Researcher: The target is a type II toxin-antitoxin system HicA family toxin from a Thermoleophilia bacterium.

Target sequence: MGPQLPSLTAKQLVKLLKRHGFETAGFDGSHQFLRHPDGRITTVPMHAGVTIKKGLMHEIMRQCGLTRDDLFRK

Starting minibinder: QSVRRLMRRLVRLYARAQENAEDLPVSDIRRMLKEFKKLLKILIEHSRVSRRMKEFFEQMYRQMKRLLRDVERQ

This is the structural model for those sequences.
């Protein structure tokens, strides 16, 4: 767990994941599924206006192979 | 009993483990993984589920196994 991740909303995180090659793969009413062509997957809880909790953010980053530097690049 | 309901249950197990990995007892994560495997076997045998969708949930299972190993390692 890293100590200083920027706070992202669900929409911001999905947008970041799409920039890194992830594609939306369905939705179950409250979670957006995302899949990368190389087989990586994650889910993002889609609560409008709420930032992703830090523990969850770390886990999604691990699952998607994202680094802290990826969060600061546009 | 629809396939949609089965897929929703699988995602909820995955999302709960992913969102709460730092807060849940290891025994709870183990139990969730066992339930996920049970439901996945049913999904894989379902004729209306595409190969691509089966592979998606199989990848979810692999990622839950990694999550459990990470939590056990501490």
């Amino acid at each position: 767990m890293g100590p200083q991740l920027p706070s992202l909303t669900a929409k911001q995180l999905v947008k970041l994941l799409k920039r890194h090659g992830f594609e939306t793969a369905g939705f179950d009413g409250s979670h957006q599924f995302l899949r990368h062509p190389d087989g990586r997957i994650t889910t993002v809880p889609m609560h409008a206006g709420v930032t992703i909790k830090k523990g969850l953010m770390h886990e999604i980053m691990r699952q998607c192979g994202l680094t802290r530097d990826d969060l600061f690049r546009k | 009993q629809s396939v949609r309901r089965l897929m929703r249950r699988l995602v909820r197990l995955y999302a709960r483990a992913q969102e709460n990995a730092e807060d849940l007892p290891v025994s709870d994560i183990r139990r969730m993984l066992k339930e996920f495997k049970k439901l996945l076997k049913i999904l894989i045998e379902h004729s209306r589920v595409s190969r691509r969708m089966k592979e998606f949930f199989e990848q979810m299972y692999r990622q839950m196994k990694r999550l459990l190993r990470d939590v056990e390692r501490q």

Modeller: All the structures and binding effects here come from computation, not measurement.

Researcher: The first round is p.Ala15Ile + p.Gln18Asn, in binder helix 1. Ala15 rests against target His31, while Gln18 hydrogen-bonds to target Thr42, Thr43 and Gln63 and touches Leu56 and Glu59. Tell me what the pair does to affinity for the target.

Modeller: It raises predicted affinity and becomes the baseline, the design that further mutations build on. Ile15 spreads over target Asp28, His31 and Phe33, while Asn18 keeps only the bond to target Gln63. Binder Tyr14 also gains contact with target Phe33. Added nonpolar packing may outweigh the lost hydrogen bonds, though neither mutation can be credited alone.

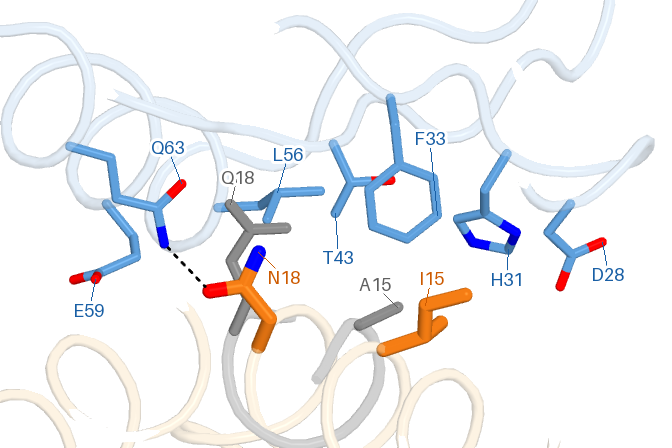
The p.Ala15Ile + p.Gln18Asn sites, with old side chains gray, new ones orange, and target residues including His31, Phe33 and Gln63 blue. Only one of the repeated predictions is pictured each time, with dashes for its possible hydrogen bonds; a bond that most other predictions lack is treated as absent in the text.

Researcher: Binder Glu19 hydrogen-bonds to target His31 and touches Pro45 and Leu56; binder Arg73, in helix 3, has no steady contact. With p.Glu19Asp + p.Arg73Ala, does the binder become less sticky toward the target?

Modeller: No, it is predicted to be about equally sticky, so the baseline stays. Asp19 loses target Pro45 and Leu56 but still bonds to His31, which may be the more important contact. Ala73 has no steady partner either.

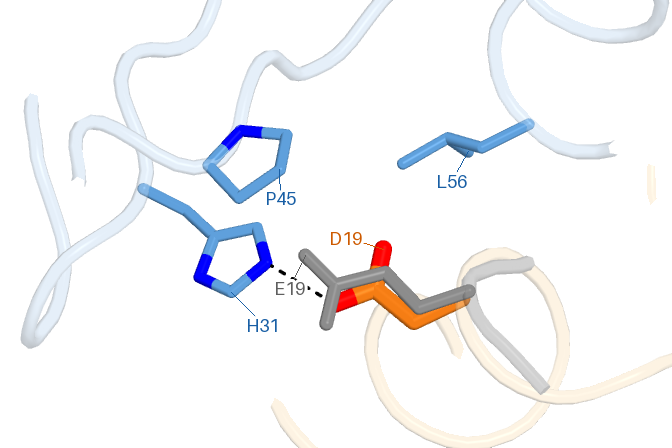
The p.Glu19Asp mutation beside target His31, Pro45 and Leu56.

Researcher: Binder Tyr14 lies against target Phe33 and Thr43 and hydrogen-bonds to target Gln63. In helix 3, binder Glu55 forms a salt bridge with target Arg35. Does p.Tyr14Phe + p.Glu55Val bind more tightly than the baseline?

Modeller: No; predicted binding is far weaker, and the pair is dropped. The variant cannot be placed reliably on the target. Removing the tyrosine hydroxyl and the glutamate charge would eliminate both polar links, and either loss could be responsible.

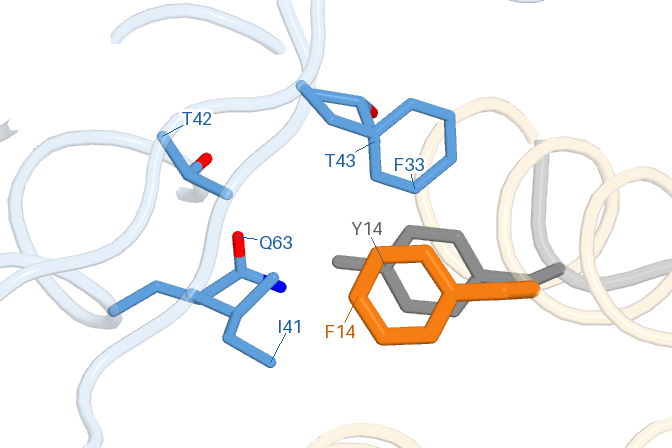
The p.Tyr14Phe mutation with target residues including Phe33, Thr43 and Gln63.

Researcher: Back at binder Glu19, which meets target His31, Pro45 and Leu56, tell me what p.Glu19Phe does to affinity.

Modeller: It lowers predicted affinity sharply, so Glu19 stays. No trustworthy bound arrangement emerges. Since aspartate is tolerated, the site probably favors a hydrogen-bonding partner for target His31, a role a bulky phenyl ring cannot fill.

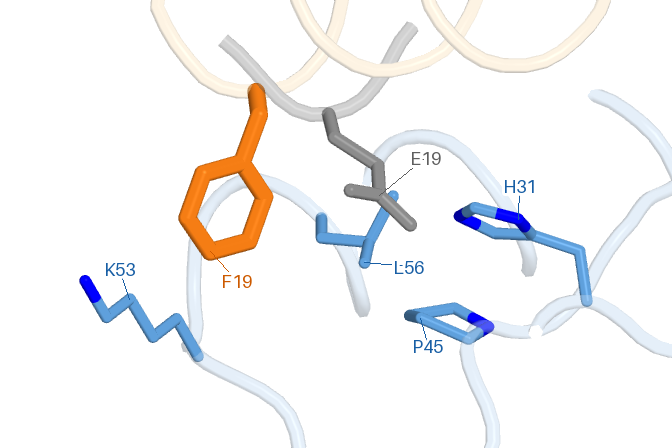
The p.Glu19Phe mutation near target His31, Pro45, Lys53 and Leu56.

Researcher: Binder Gln63, in helix 3, hydrogen-bonds to the backbone of target Ile41 and to the target's own Gln63. Does p.Gln63Asn make the binder less sticky?

Modeller: No, it becomes stickier in the prediction, and the mutation is kept. Asn63 retains the backbone bond and touches target Gln63 without bonding to it. Binder Arg66 also loses a salt bridge to target Glu59. The shorter amide may fit better against the target strand, but the contacts don't explain the gain.

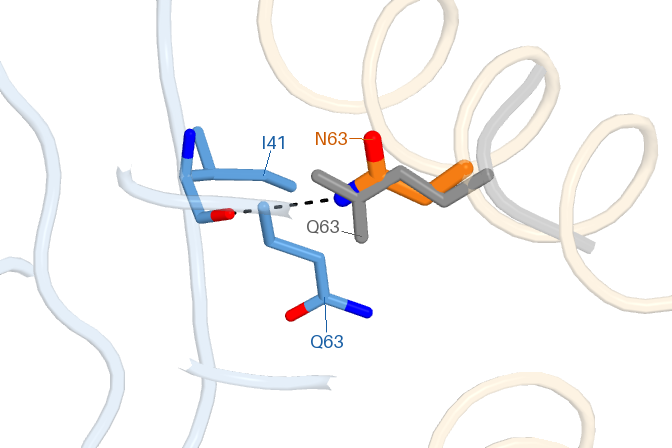
The binder's p.Gln63Asn mutation beside target Ile41 and Gln63.

Researcher: Binder Arg52, in helix 3, lies against the likewise positive target Arg35. Does p.Arg52Lys bind more tightly than the baseline?

Modeller: No, computed binding is essentially unchanged, and Arg52 stays. Lysine touches the same residue with the same charge, so any repulsion presumably persists.

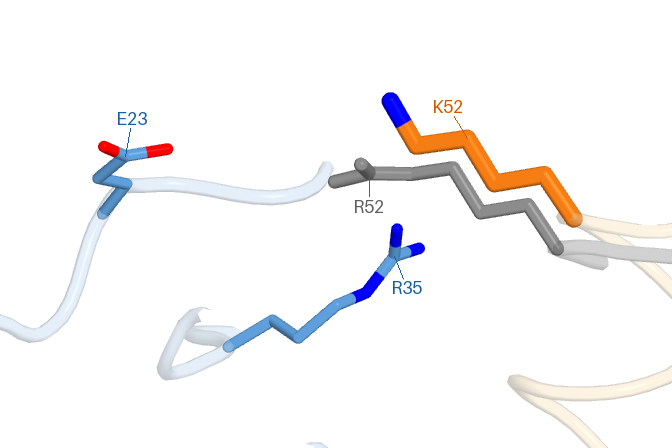
The p.Arg52Lys mutation with target Glu23 and Arg35.

Researcher: Binder Ala21, in helix 1, makes no consistent target contact. What does p.Ala21Phe do to affinity?

Modeller: It raises modelled affinity and joins the baseline. The ring reaches Gly55 and Glu59 on a target helix. Glycine's lack of a side chain probably leaves a surface that phenylalanine can cover and alanine cannot reach.

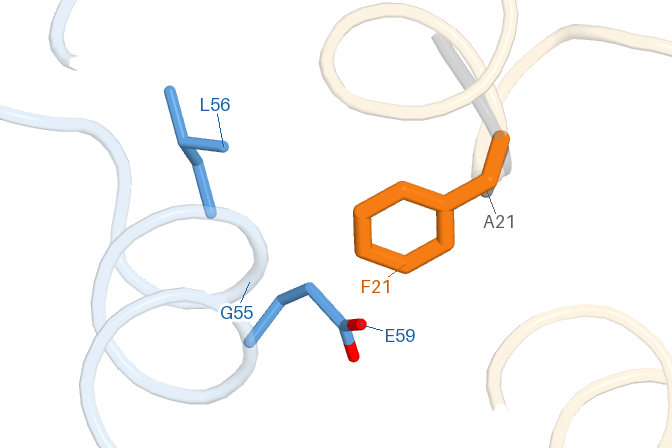
The p.Ala21Phe mutation beside target Gly55, Leu56 and Glu59.

Researcher: In binder helix 1, Arg8 has no steady partner and Val11 sits against target Asp28 and Phe33. With p.Arg8Lys + p.Val11Asn, does the binder become less sticky?

Modeller: No, it is predicted to be stickier, and both mutations carry forward. Asn11 keeps both contacts and adds a hydrogen bond to target Asp28, which Lys8 only grazes. Binder Tyr14 and Glu19 also pick up target Ile41 and Leu56, respectively. An amide plausibly suits the neighboring carboxylate better than valine does, though the two mutations' effects aren't separated.

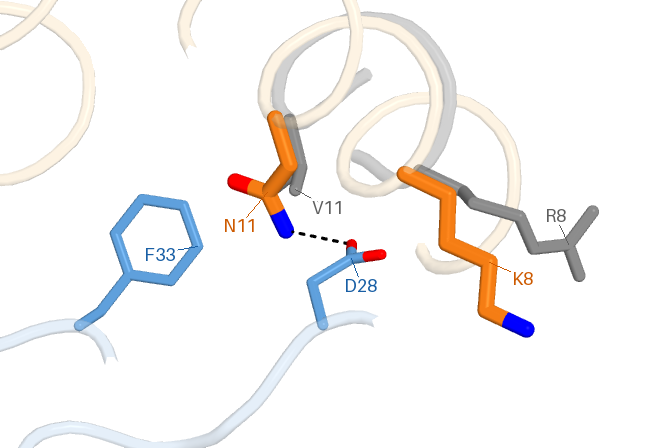
The p.Arg8Lys + p.Val11Asn mutations with target Asp28 and Phe33.

Researcher: Binder Lys8 brushes target Asp28, and binder Asn18 hydrogen-bonds to target Gln63. Does p.Lys8Thr + p.Asn18Pro bind more tightly than the baseline?

Modeller: No; binding is expected to be much weaker, and neither is kept. There is no dependable complex to inspect. Proline is the likelier cause, since it removes the side-chain amide and tends to break helices, but threonine may contribute.

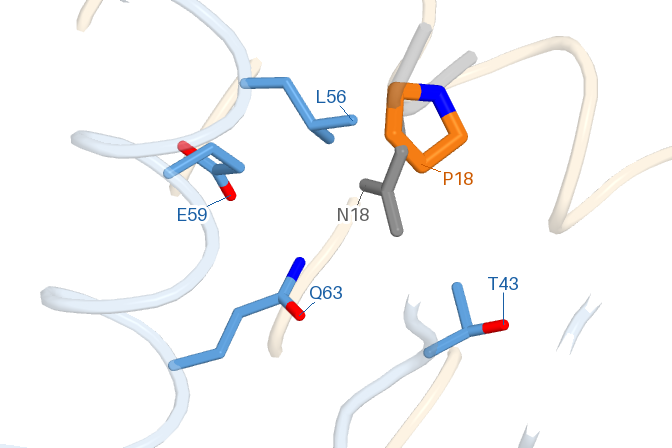
The p.Asn18Pro mutation, overlaid on the earlier design's pose, with target Thr43, Leu56, Glu59 and Gln63.

Researcher: Binder Ile15 nestles against target His31 and Phe33. Tell me what p.Ile15Asn does to affinity.

Modeller: It lowers predicted affinity greatly, so Ile15 stays. Asn15 still touches target His31 and gains a hydrogen bond to Thr43, but loses Phe33. Binder Arg52 and Asp70 also lose contacts with target Arg35 and Arg62, respectively. This aromatic patch appears to need nonpolar cover more than another hydrogen bond.

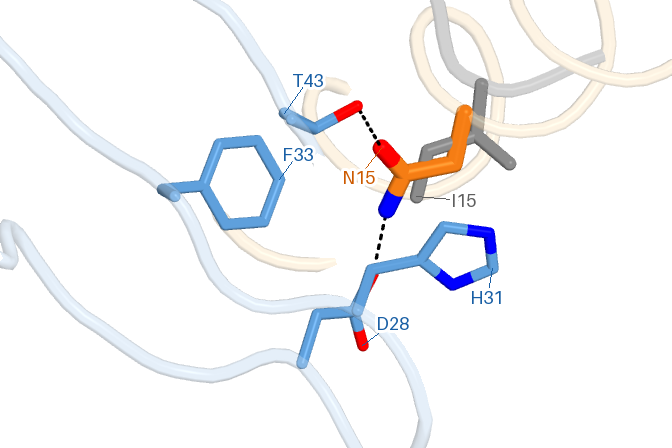
The p.Ile15Asn mutation among target Asp28, His31, Phe33 and Thr43.

Researcher: Binder Ile15 covers those same rings, while Phe56, in binder helix 3, contacts target Ala25, Phe33, Arg35 and Ile41. Is the binder less sticky with p.Ile15Glu + p.Phe56Tyr?

Modeller: Yes, far less sticky by prediction, and the baseline holds. The binding geometry is too uncertain to give contacts. A charge at binder position 15 is probably costly, in keeping with the asparagine result, though tyrosine's added hydroxyl could also hurt.

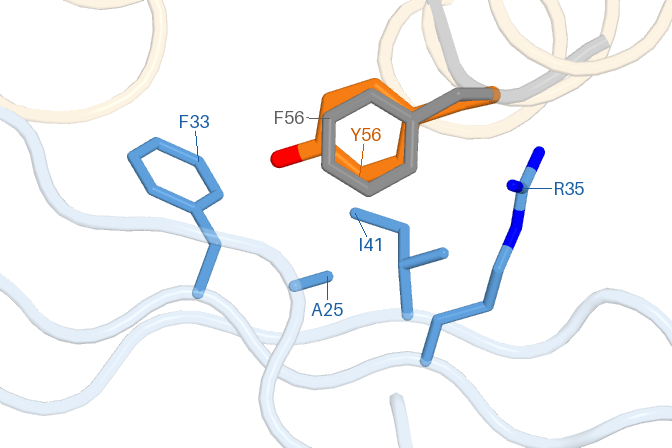
The p.Phe56Tyr mutation, overlaid on the earlier design's pose, with target Ala25, Phe33, Arg35 and Ile41.

Researcher: Binder Arg52 touches target Arg35 and makes a backbone hydrogen bond with it, while binder Phe56 occupies the patch around target Phe33 and Ile41. Does p.Arg52Tyr + p.Phe56Trp bind more tightly than the baseline?

Modeller: No; modelled binding is weaker, and the pair is set aside. Tyr52 touches target Arg35 without the charge repulsion, but also without the hydrogen bond. Trp56 meets the same residues as phenylalanine, while binder Tyr14 and Asp70 lose packing against target Ile41 and Arg62, respectively. The new rings may shift the binder's seating, with neither clearly to blame.

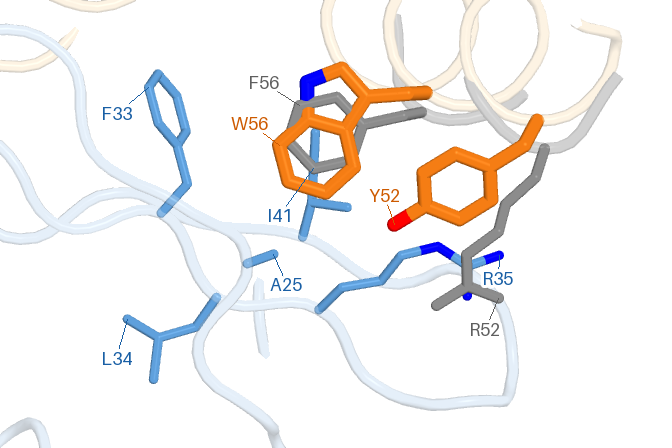
The p.Arg52Tyr + p.Phe56Trp mutations with target residues including Phe33, Arg35 and Ile41.

Researcher: Phe36, in binder helix 2, has no stable target contact, and Leu67, in binder helix 3, only skims target Glu59 and Arg62. What does p.Phe36Val + p.Leu67Met do to affinity?

Modeller: It raises computed affinity, giving a new baseline. Met67 settles against target Glu59, while Val36 has no steady partner. Flexible methionine may reach the target helix more easily, but binder Tyr14, Glu19 and Met60 each lose some packing, so the contacts explain this only partly. Val36 could act through the binder's fold.

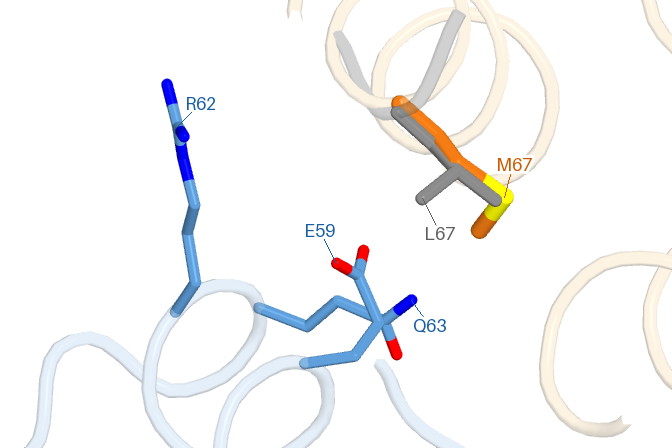
The p.Leu67Met mutation beside target Glu59, Arg62 and Gln63.

Researcher: Binder Val3, early in helix 1, has no lasting target contact. Does p.Val3Ala make the binder less sticky?

Modeller: No, it is modelled as about equally sticky, and Val3 stays. Alanine doesn't engage the target either, so the position is probably too remote to matter.

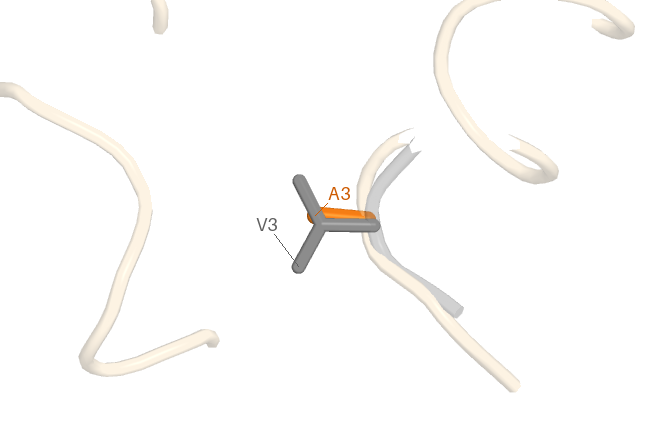
The p.Val3Ala mutation, with no target residue close enough to draw.

Researcher: Binder Met53, in helix 3, just grazes target Arg35. Does p.Met53Asp bind more tightly than the baseline?

Modeller: No, predicted binding is essentially unchanged, and Met53 stays. Asp53 also only brushes target Arg35. The opposite charges form no salt bridge, perhaps because they are poorly aligned.

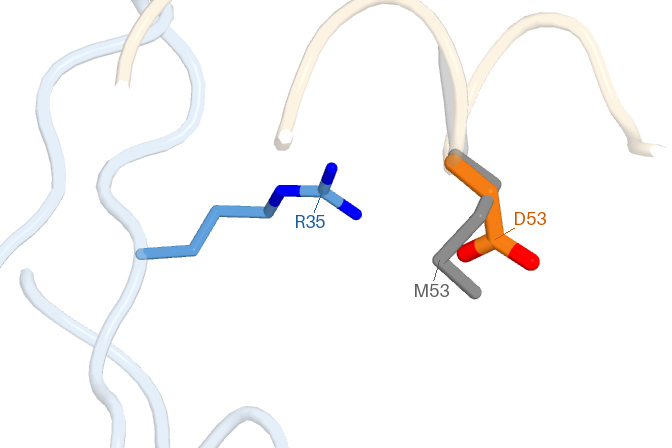
The p.Met53Asp mutation near target Arg35.

Researcher: Binder Glu19 hydrogen-bonds to target His31 and touches Pro45, while binder Glu22, a helical turn along, scarcely reaches target Gly55. Tell me what p.Glu19Ser + p.Glu22Tyr does to affinity.

Modeller: It lowers predicted affinity and isn't adopted. Ser19 loses the hydrogen bond and hardly reaches target His31. Tyr22 lies against target Gly55, but binder Phe21 loses both Gly55 and Glu59. Serine may be too short, tyrosine may displace its neighbor, or both.

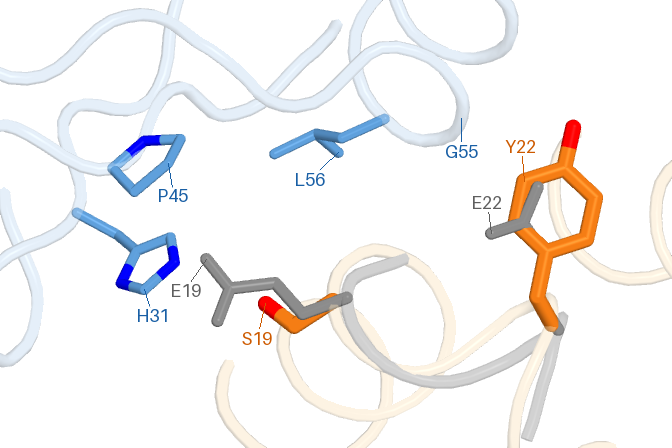
The p.Glu19Ser + p.Glu22Tyr mutations with target His31, Pro45, Gly55 and Leu56.

Researcher: Which design is best overall?

Modeller: The one carrying p.Arg8Lys + p.Val11Asn + p.Ala15Ile + p.Gln18Asn + p.Ala21Phe + p.Phe36Val + p.Gln63Asn + p.Leu67Met. It is predicted to bind far better than the start, with a confidently modelled interface.

Final sequence: QSVRRLMKRLNRLYIRANENFEDLPVSDIRRMLKEVKKLLKILIEHSRVSRRMKEFFEQMYRNMKRMLRDVERQ

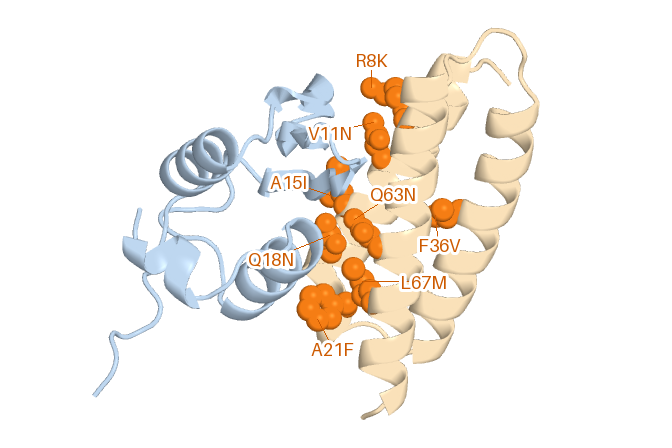
The whole final complex, with the target pale blue, the binder pale orange and side chains that differ from the start as orange spheres.

Researcher: What does this target want from a binder?

Modeller: The predictions favor nonpolar cover for the target's strands around His31, Phe33 and Ile41, supplied by binder helices 1 and 3: isoleucine at 15, tyrosine at 14 and phenylalanine at 56. A ring at binder position 21 extends that cover to target Gly55 and Glu59, and methionine at 67 may help nearby.

Around that, they favor well-placed polar groups. Binder Asn11 and Arg12 pair with target Asp28, binder Tyr14 and Asn18 with target Gln63, and an acidic residue at binder position 19 with target His31. A short amide at binder position 63 meets the backbone of target Ile41, and binder Asp70 bridges to target Arg62.

They disfavor a polar residue at binder position 15 and phenylalanine at 19. Paired mutations also suggest avoiding proline at 18, larger rings at 56, serine at 19 with tyrosine at 22, and removing both the Tyr14 hydroxyl and the Glu55 charge.